This site on a tail fiber protein posed a mixed chemical problem: an antibody had to cover a helical surface where greasy and polar side chains lay side by side, along with a neighbouring loop bearing a lysine.

Target sequence: MTKRIVLLNESSTTQLLNAVHYDIETSVNLISTVVLLDTGKVANDKAIAGILTDLEPGSSASITLNGKVFNILLTD

Starting antibody Fv: VH: QVQLQQWGAGLLKPSETLSLTCAVYGGSVSNAILSWIRQPPGKGLEWIGEILVGLSPNYNPSLKSRVTMSVDTSKNQFSLKVSSVTAADTAVYFCARLEVGGGLLQVWGKGTTVTVSS VL: QSVLTQPPSASGTPGQRVSISCSGSSSNIGGYAVWWYQQLPGTAPKLLIFNDDERPSGVPDRFSGSKSGTSASLAISGLRSEDEADYYCAASDSSLNAQVFGTGTKVTVL

Backbone model:
């Protein structure tokens, strides 16, 4: 099964990232990199890791990073 | 330790296409922000653009119509093309790589001097 | 016209504190983090400060950054001869959808 991480802005109309999930560390680095591109600021890696650790396949979670809301979806 | 080596033709005539390549050693072109920056003689830094593998690049709007960045993941290299050059494109061109994870690491190439003849 | 404006020069003697301002607008410094770069003569720039006031590993704590409103500042305390360089601020700009550099400040150690 190929699982993907989708990162959306707060409107959920702009897809910022669509990547195959390899592991927690790689996924945190990739999400934090995209958040840097979108917000101009390096985000809190621990907060991102916390969301990814608890995320079930087919589910999404909202997180506030650098004052903006993002939705992280793990595909099934 | 990550290092960048860059190369390309240093002397161009007006209307030619500038083509520069940057190779990444000790790290990957994936999962890092790859950038090109230039500095005309005696002047300040000008951001040209940036790319993250898998996403569309973002370019300086004053250059966007003439600039293309690309990434070759098999060679672990990234490249810059600037079409239709003029004397205003004379500068030192730097490649840079920013890795956010692991305490934030940014490295720059040593620069390539590009002169466009008049 | 430059988006981020810095004084063209600043100077001090060894041991002194030098501050460099970076003046922007609500579309850049007002909404986005400020980065600072050092460029020693004949070399590529090196990152000194990110996220307004954070230092990457290996940057001494005598370099510090701050931001207020649409302006930012880099301070160099305990000035040393090796600090003689050009310094640039940088930020994202929402109006341009681009990264922008400041005009640069040449620091001279007297």
């Amino acid at each position: 099964m190929t699982k993907r991480i989708v990162l959306l802005n707060e409107s959920s109309t702009t897809q910022l990232l669509n990547a195959v999930h390899y592991d927690i560390e790689t996924s945190v680095n990739l999400i934090s990199t995209v958040v840097l591109l979108d917000t101009g600021k390096v985000a809190n890696d621990k907060a991102i890791a916390g969301i990814l650790t608890d995320l079930e396949p087919g589910s999404s979670a909202s997180i506030t990073l650098n004052g903006k809301v993002f939705n992280i979806l793990l595909t099934d | 330790q990550v290092q960048l080596q860059q190369w390309g033709a240093g002397l161009l005539k007006p209307s030619e296409t500038l083509s520069l390549t940057c190779a990444v050693y000790g790290g990957s072109v994936s999962n890092a922000i790859l950038s090109w920056i230039r500095q005309p003689p005696g002047k300040g830094l000008e951001w040209i653009g940036e790319i993250l593998v898998g996403l569309s690049p973002n370019y300086n709007p004053s250059l966007k119509s003439r600039v293309t960045m690309s990434v070759d993941t098999s060679k672990n290299q990234f490249s810059l093309k600037v079409s239709s050059v003029t004397a205003a494109d004379t500068a030192v061109y730097f490649c840079a790589r920013l890795e956010v994870g692991g305490g934030l690491l940014q490295v720059w190439g040593k620069g390539t001097t590009v002169t466009v003849s008049s | 016209q430059s988006v981020l404006t810095q004084p063209p020069s600043a100077s001090g003697t060894p041991g002194q504190r030098v501050s460099i301002s970076c003046s922007g607008s609500s579309s850049n410094i007002g909404g986005y983090a400020v980065w600072w770069y050092q460029q020693l003569p004949g070399t590529a720039p090196k990152l000194l400060i990110f996220n307004d006031d954070e230092r990457p590993s290996g940057v001494p704590d005598r370099f510090s950054g701050s931001k207020s409103g649409t302006s930012a500042s880099l301070a160099i305390s305990g000035l040393r001869s090796e600090d003689e360089a050009d310094y640039y601020c940088a930020a994202s700009d929402s109006s341009l959808n681009a990264q922008v550099f400041g005009t640069g400040t040449k620091v001279t150690v007297l």

Every structure and reported effect came from a computed prediction of the interface, not from measurement. Numbering is sequential along each chain, and residues without a heavy-chain or light-chain label belong to the target. Each round modified the current lead, and only improvements were carried forward.

## Round 1

Heavy-chain isoleucine 33 to valine and light-chain phenylalanine 50 to isoleucine gave a predicted loss. The shorter CDR-H1 side chain kept Leu37 but lost Thr33 and Leu36, while the framework isoleucine scarcely reached Val42. Both mutations probably left hydrophobic surface less well covered.

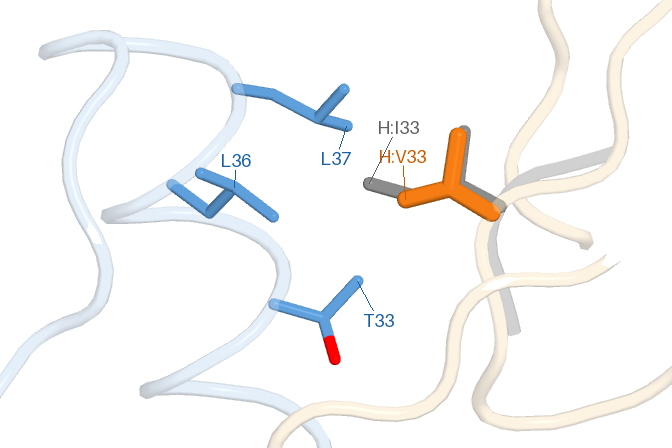
Heavy-chain isoleucine 33 (gray) to valine (orange), with target Thr33, Leu36 and Leu37 in blue. These views use one predicted model apiece and draw its polar contacts as dashes; the discussion ignores those that don't recur across predictions.

## Round 2

With light-chain alanine 33 to glycine and light-chain serine 92 to isoleucine, predicted affinity rose, and both were kept. The CDR-L1 glycine traded packing against Lys41 for a backbone-to-backbone hydrogen bond with Thr39, and Lys41 formed a salt bridge with light-chain Asp52. The CDR-L3 isoleucine brushed Leu36 through Gly40. Removing a methyl group may have let the backbones approach.

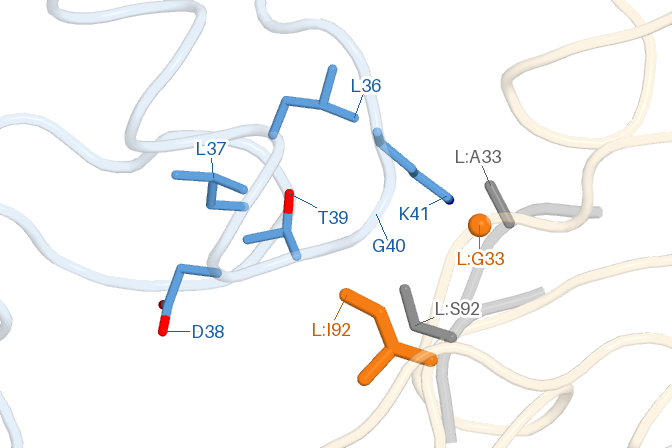
Light-chain alanine 33 to glycine and light-chain serine 92 to isoleucine, beside Leu36 through Lys41.

## Round 3

Heavy-chain glycine 102 to leucine and light-chain glycine 31 to aspartate left computed binding about level, and neither was kept. The CDR-H3 leucine reached Glu25 and Val28 and made a backbone hydrogen bond to Asp45; the aspartate grazed Thr39. Lost packing on Leu36 and Leu37 may have offset these additions.

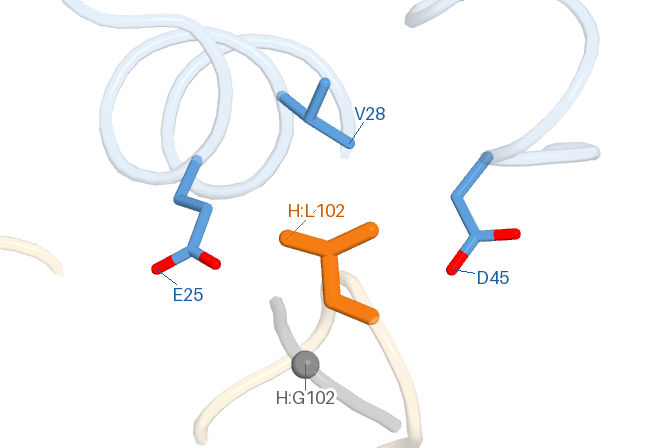
Heavy-chain glycine 102 to leucine near Glu25, Val28 and Asp45, with the old binder overlaid on the new pose.

## Round 4

Light-chain glycine 33 to glutamate and light-chain aspartate 52 to glutamate were predicted to diminish binding. The first exchanged the Thr39 backbone bond for packing against Lys41. The second, in CDR-L2, lost the Lys41 salt bridge despite keeping its charge, a reminder that ion pairs also depend on geometry.

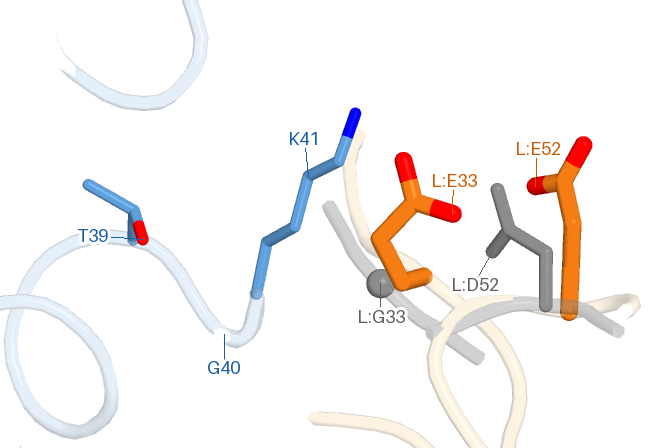
Light-chain glycine 33 and light-chain aspartate 52, each to glutamate, near Thr39, Gly40 and Lys41.

## Round 5

Heavy-chain leucine 52 to alanine with light-chain glycine 33 to asparagine brought a large predicted loss. No reliable complex emerged, so the cause was uncertain, though truncating the CDR-H2 leucine plausibly sacrificed its packing against Thr33 and Leu37.

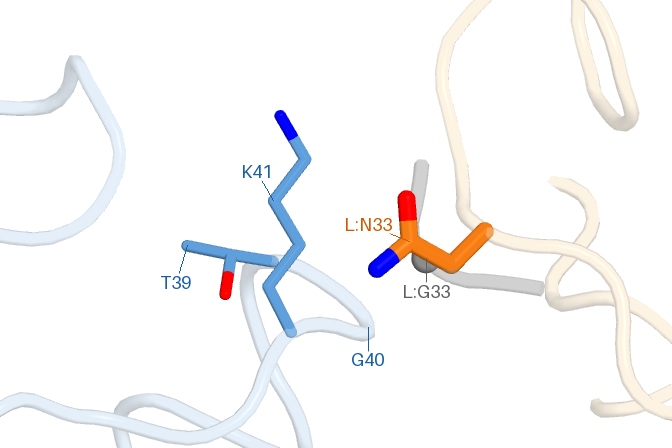
Light-chain glycine 33 to asparagine, beside Thr39, Gly40 and Lys41.

## Round 6

This round combined heavy-chain leucine 52 to isoleucine, heavy-chain leucine 104 to aspartate, light-chain glycine 33 to aspartate and light-chain aspartate 52 to glutamine. Predicted affinity fell sharply. The replaced residues had supplied helix packing, the Thr39 bond and the Lys41 salt bridge, but the new arrangement was too uncertain to assign blame.

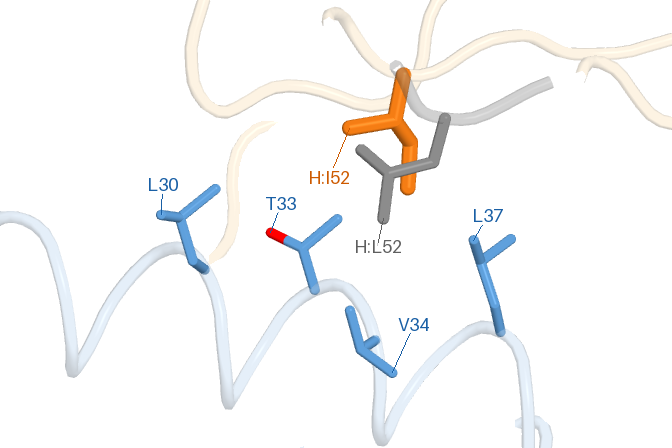
Heavy-chain leucine 52 to isoleucine, near Leu30, Thr33, Val34 and Leu37.

## Round 7

After heavy-chain valine 100 to phenylalanine and light-chain aspartate 52 to asparagine, computed binding went far down. The antibody could not be placed confidently. The ring may have crowded the helix where valine had met Thr33, and asparagine lacked the charge to pair with Lys41.

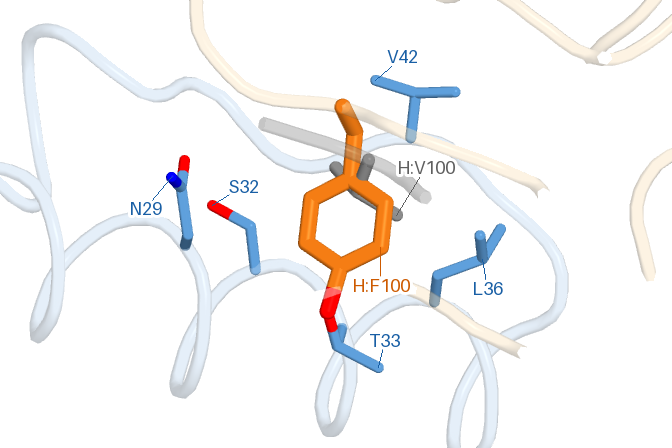
Heavy-chain valine 100 to phenylalanine, near Ser32, Thr33, Leu36 and Val42.

## Round 8

Heavy-chain glutamate 99 to arginine and light-chain glycine 31 to aspartate produced a predicted gain and joined the current lead. Where the CDR-H3 glutamate had made no lasting contact, arginine lay against Asn29 and hydrogen-bonded to it. Heavy-chain Asn31 and heavy-chain Gly101 also regained backbone bonds to Asn29. The aspartate only skimmed Thr39, although neither mutation was tested alone.

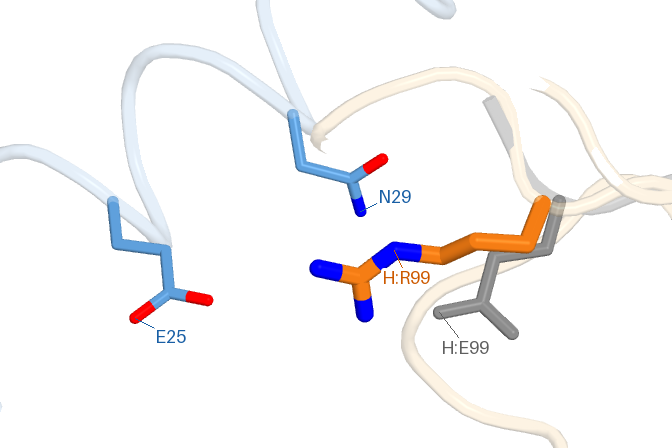
Heavy-chain glutamate 99 to arginine, beside Glu25 and Asn29.

## Round 9

Heavy-chain glycine 102 to leucine came with three light-chain mutations: aspartate 31 to glycine, glycine 33 to serine and isoleucine 92 to alanine. Predicted affinity fell. Leucine again reached Glu25 and Val28, but serine bonded to Gly40 instead of Thr39, alanine lost touch with the target, and light-chain Trp35 lost its Gly40 hydrogen bond. The light-chain rearrangement may have outweighed the added packing.

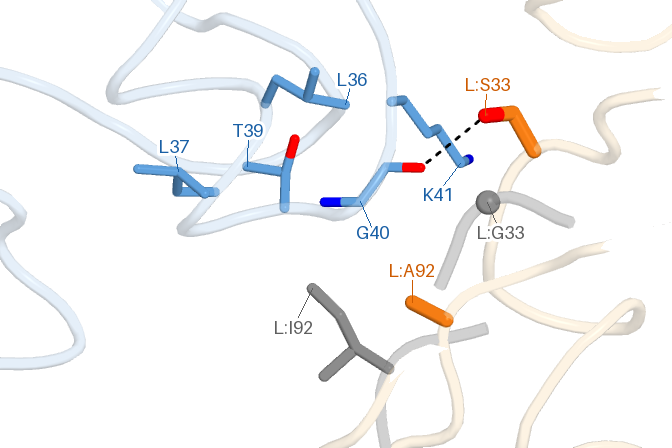
Light-chain glycine 33 to serine and light-chain isoleucine 92 to alanine, near Thr39, Gly40 and Lys41.

## Round 10

Three heavy-chain mutations, serine 30 to arginine, glycine 102 to leucine and glutamine 106 to glutamate, together with light-chain tyrosine 32 to arginine, were predicted to boost binding. All were kept.

Leucine retained the backbone bond to Asp45 while covering Glu25, Val28 and Asn29, showing that polar residues also offer surface to pack against. The light-chain arginine kept tyrosine's Thr39 packing, added Gly40 and hydrogen-bonded to the Thr39 backbone, despite the nearby positive charge of Lys68. The backbone bond from light-chain Gly33 shifted to Gly40. The other two mutations made no stable contact.

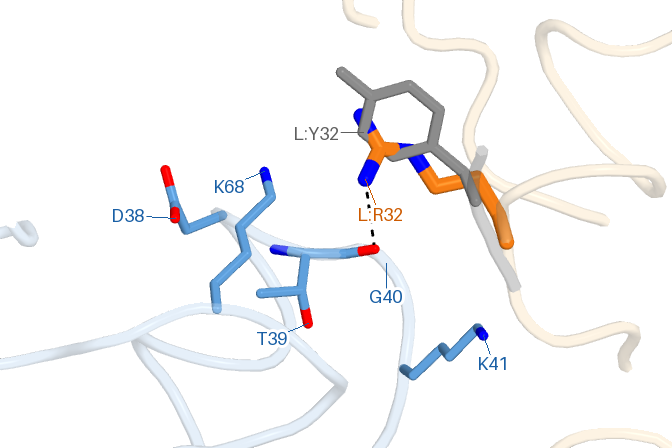
Light-chain tyrosine 32 to arginine, near Thr39, Gly40 and Lys68.

## Round 11

Heavy-chain asparagine 31 to aspartate, heavy-chain valine 100 to phenylalanine, light-chain aspartate 31 to glycine and light-chain arginine 32 to tyrosine gave a large predicted loss. The new aspartate lost the Asn29 bond, and tyrosine the Thr39 bond. Phenylalanine kept valine's partners, but heavy-chain Leu102 came away from Glu25, Val28 and Asp45, suggesting that CDR-H3 had shifted.

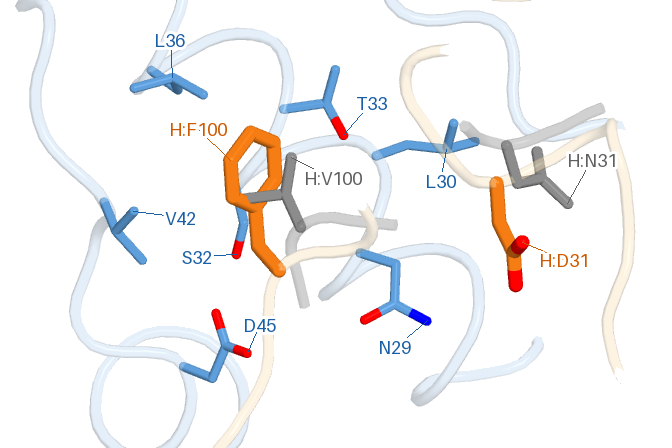
Heavy-chain valine 100 to phenylalanine and heavy-chain asparagine 31 to aspartate, near Asn29, Thr33 and Asp45.

## Round 12

Heavy-chain asparagine 31 to histidine and heavy-chain glycine 101 to glutamine sent computed binding steeply down. Histidine kept the Asn29 bond but lost Leu30. Glutamine engaged Asn29 without glycine's bond to Ser32, and heavy-chain Leu102 lost Glu25, Val28 and Asp45, perhaps displaced by its larger neighbour.

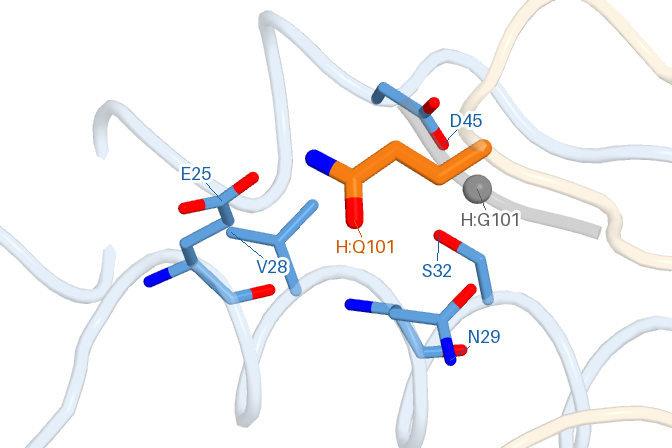
Heavy-chain glycine 101 to glutamine, near Glu25, Val28, Asn29 and Ser32.

## Round 13

With heavy-chain isoleucine 33 to threonine and heavy-chain leucine 102 to histidine, predicted affinity fell greatly. Histidine preserved most of leucine's contacts, whereas threonine lost Leu37 and hardly met Thr33. Heavy-chain Val100 also left Leu36. As in round 1, poorer hydrophobic coverage was a plausible cause.

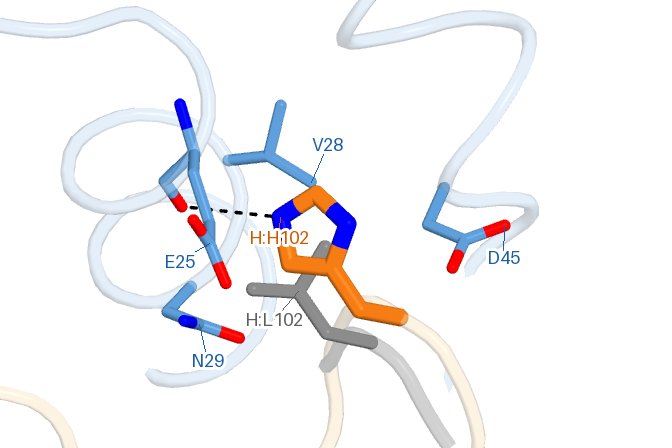
Heavy-chain leucine 102 to histidine, beside Glu25, Val28, Asn29 and Asp45.

## Round 14

Heavy-chain leucines 55 and 102 each went to valine, alongside light-chain aspartate 31 to glycine and light-chain arginine 32 to histidine. Computed binding went down. The CDR-H2 valine lost glancing contacts with Leu16, Val34 and Leu37, the CDR-H3 valine missed Asn29, and histidine retained only Gly40. Several reductions in reach may have added up.

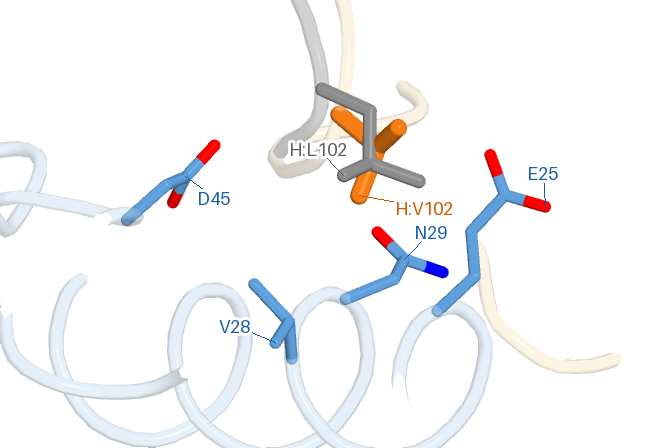
Heavy-chain leucine 102 to valine, beside Glu25, Val28, Asn29 and Asp45.

## Round 15

Heavy-chain glycine 101 to leucine and light-chain arginine 32 to lysine were predicted to diminish binding severely. The new leucine lost the Ser32 bond and took Glu25 and Val28 from heavy-chain Leu102, so its packing largely replaced existing contacts. Lysine bonded to the backbone of Asp38 instead of Thr39.

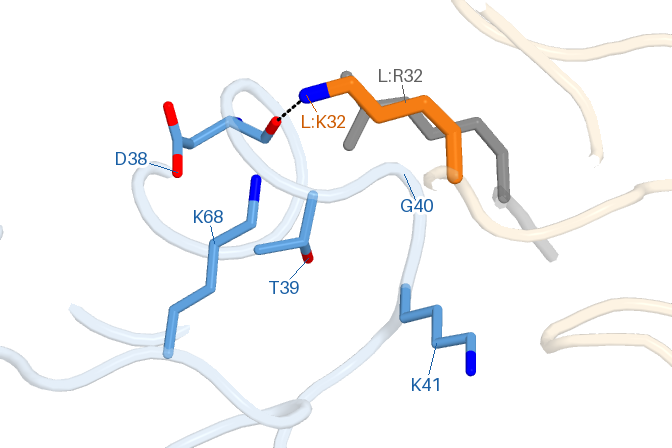
Light-chain arginine 32 to lysine, near Asp38, Thr39, Gly40 and Lys68.

## Round 16

Heavy-chain asparagine 31 to aspartate and heavy-chain valine 100 to phenylalanine caused a large predicted loss, even without round 11's light-chain mutations. Aspartate lost Leu30. Phenylalanine gained a backbone bond to Asn29, but heavy-chain Gly101 lost its own, and packing on Val28 and Leu37 slipped. A new salt bridge from heavy-chain Arg99 to Glu25 evidently did not compensate.

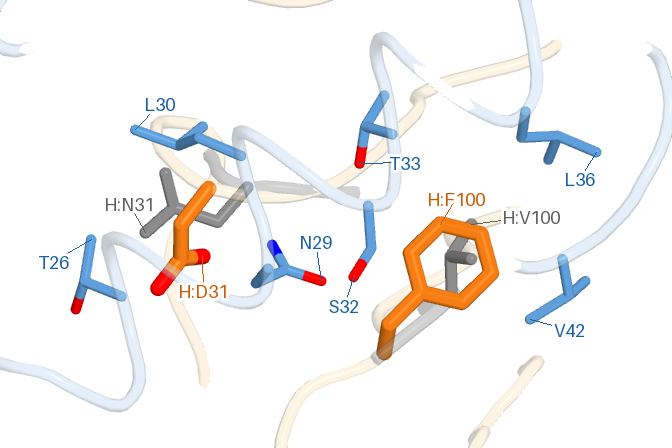
Heavy-chain valine 100 to phenylalanine and heavy-chain asparagine 31 to aspartate, near Asn29, Leu30 and Leu36.

## Round 17

Following heavy-chain glycine 101 to tyrosine and light-chain arginine 32 to serine, predicted affinity fell steeply. Tyrosine covered Glu25, Val28, Asn29 and Asp45 but forfeited the backbone bonds to Asn29 and Ser32. Serine only brushed Thr39 and Gly40. Extra packing apparently could not replace the lost hydrogen bonds.

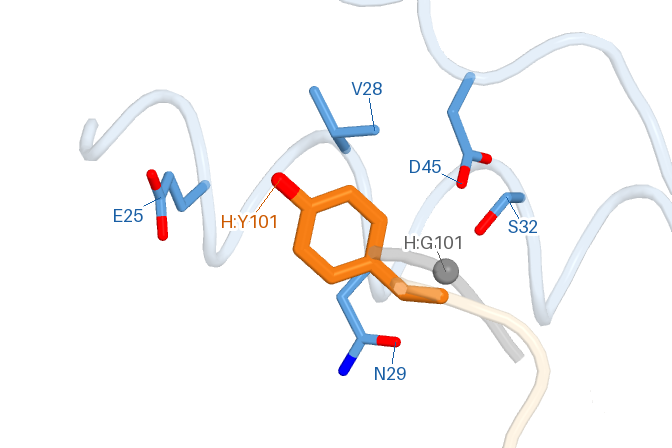
Heavy-chain glycine 101 to tyrosine, near Glu25, Val28, Asn29, Ser32 and Asp45.

## The design and its lessons

The best design came from round 10, with a large predicted gain over the start. It carried the mutations of rounds 2, 8 and 10.

Final sequence: VH: QVQLQQWGAGLLKPSETLSLTCAVYGGSVRNAILSWIRQPPGKGLEWIGEILVGLSPNYNPSLKSRVTMSVDTSKNQFSLKVSSVTAADTAVYFCARLRVGLGLLEVWGKGTTVTVSS VL: QSVLTQPPSASGTPGQRVSISCSGSSSNIGDRGVWWYQQLPGTAPKLLIFNDDERPSGVPDRFSGSKSGTSASLAISGLRSEDEADYYCAAIDSSLNAQVFGTGTKVTVL

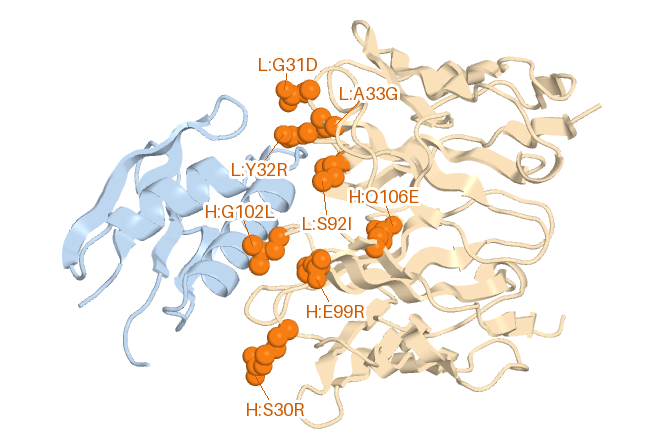
The final complex, with the target pale blue, the binder pale orange and side chains differing from the start as orange spheres.

The predictions favored medium-sized aliphatic side chains along the helix: heavy-chain Ile33, Leu52 and Val100 over target Thr33, Leu36 and Leu37, and, in the final combination, heavy-chain Leu102 against target Glu25 and Val28. Heavy-chain Asn31 and heavy-chain Gly101 supplied backbone bonds to Asn29, and arginine was preferred to glutamate at heavy-chain position 99.

At the target's loop, they favored light-chain Arg32, Gly33 and Asn51 for hydrogen bonds to backbone, with aromatic light-chain Trp35 and Phe50 covering target Val42.

Because mutations always came in groups, each preference remained an inference. The predictions argued against adding side chains at heavy-chain Gly101 or light-chain Gly33, putting phenylalanine at heavy-chain position 100, replacing light-chain Asp52, or making the helix-facing hydrophobic residues shorter or more polar.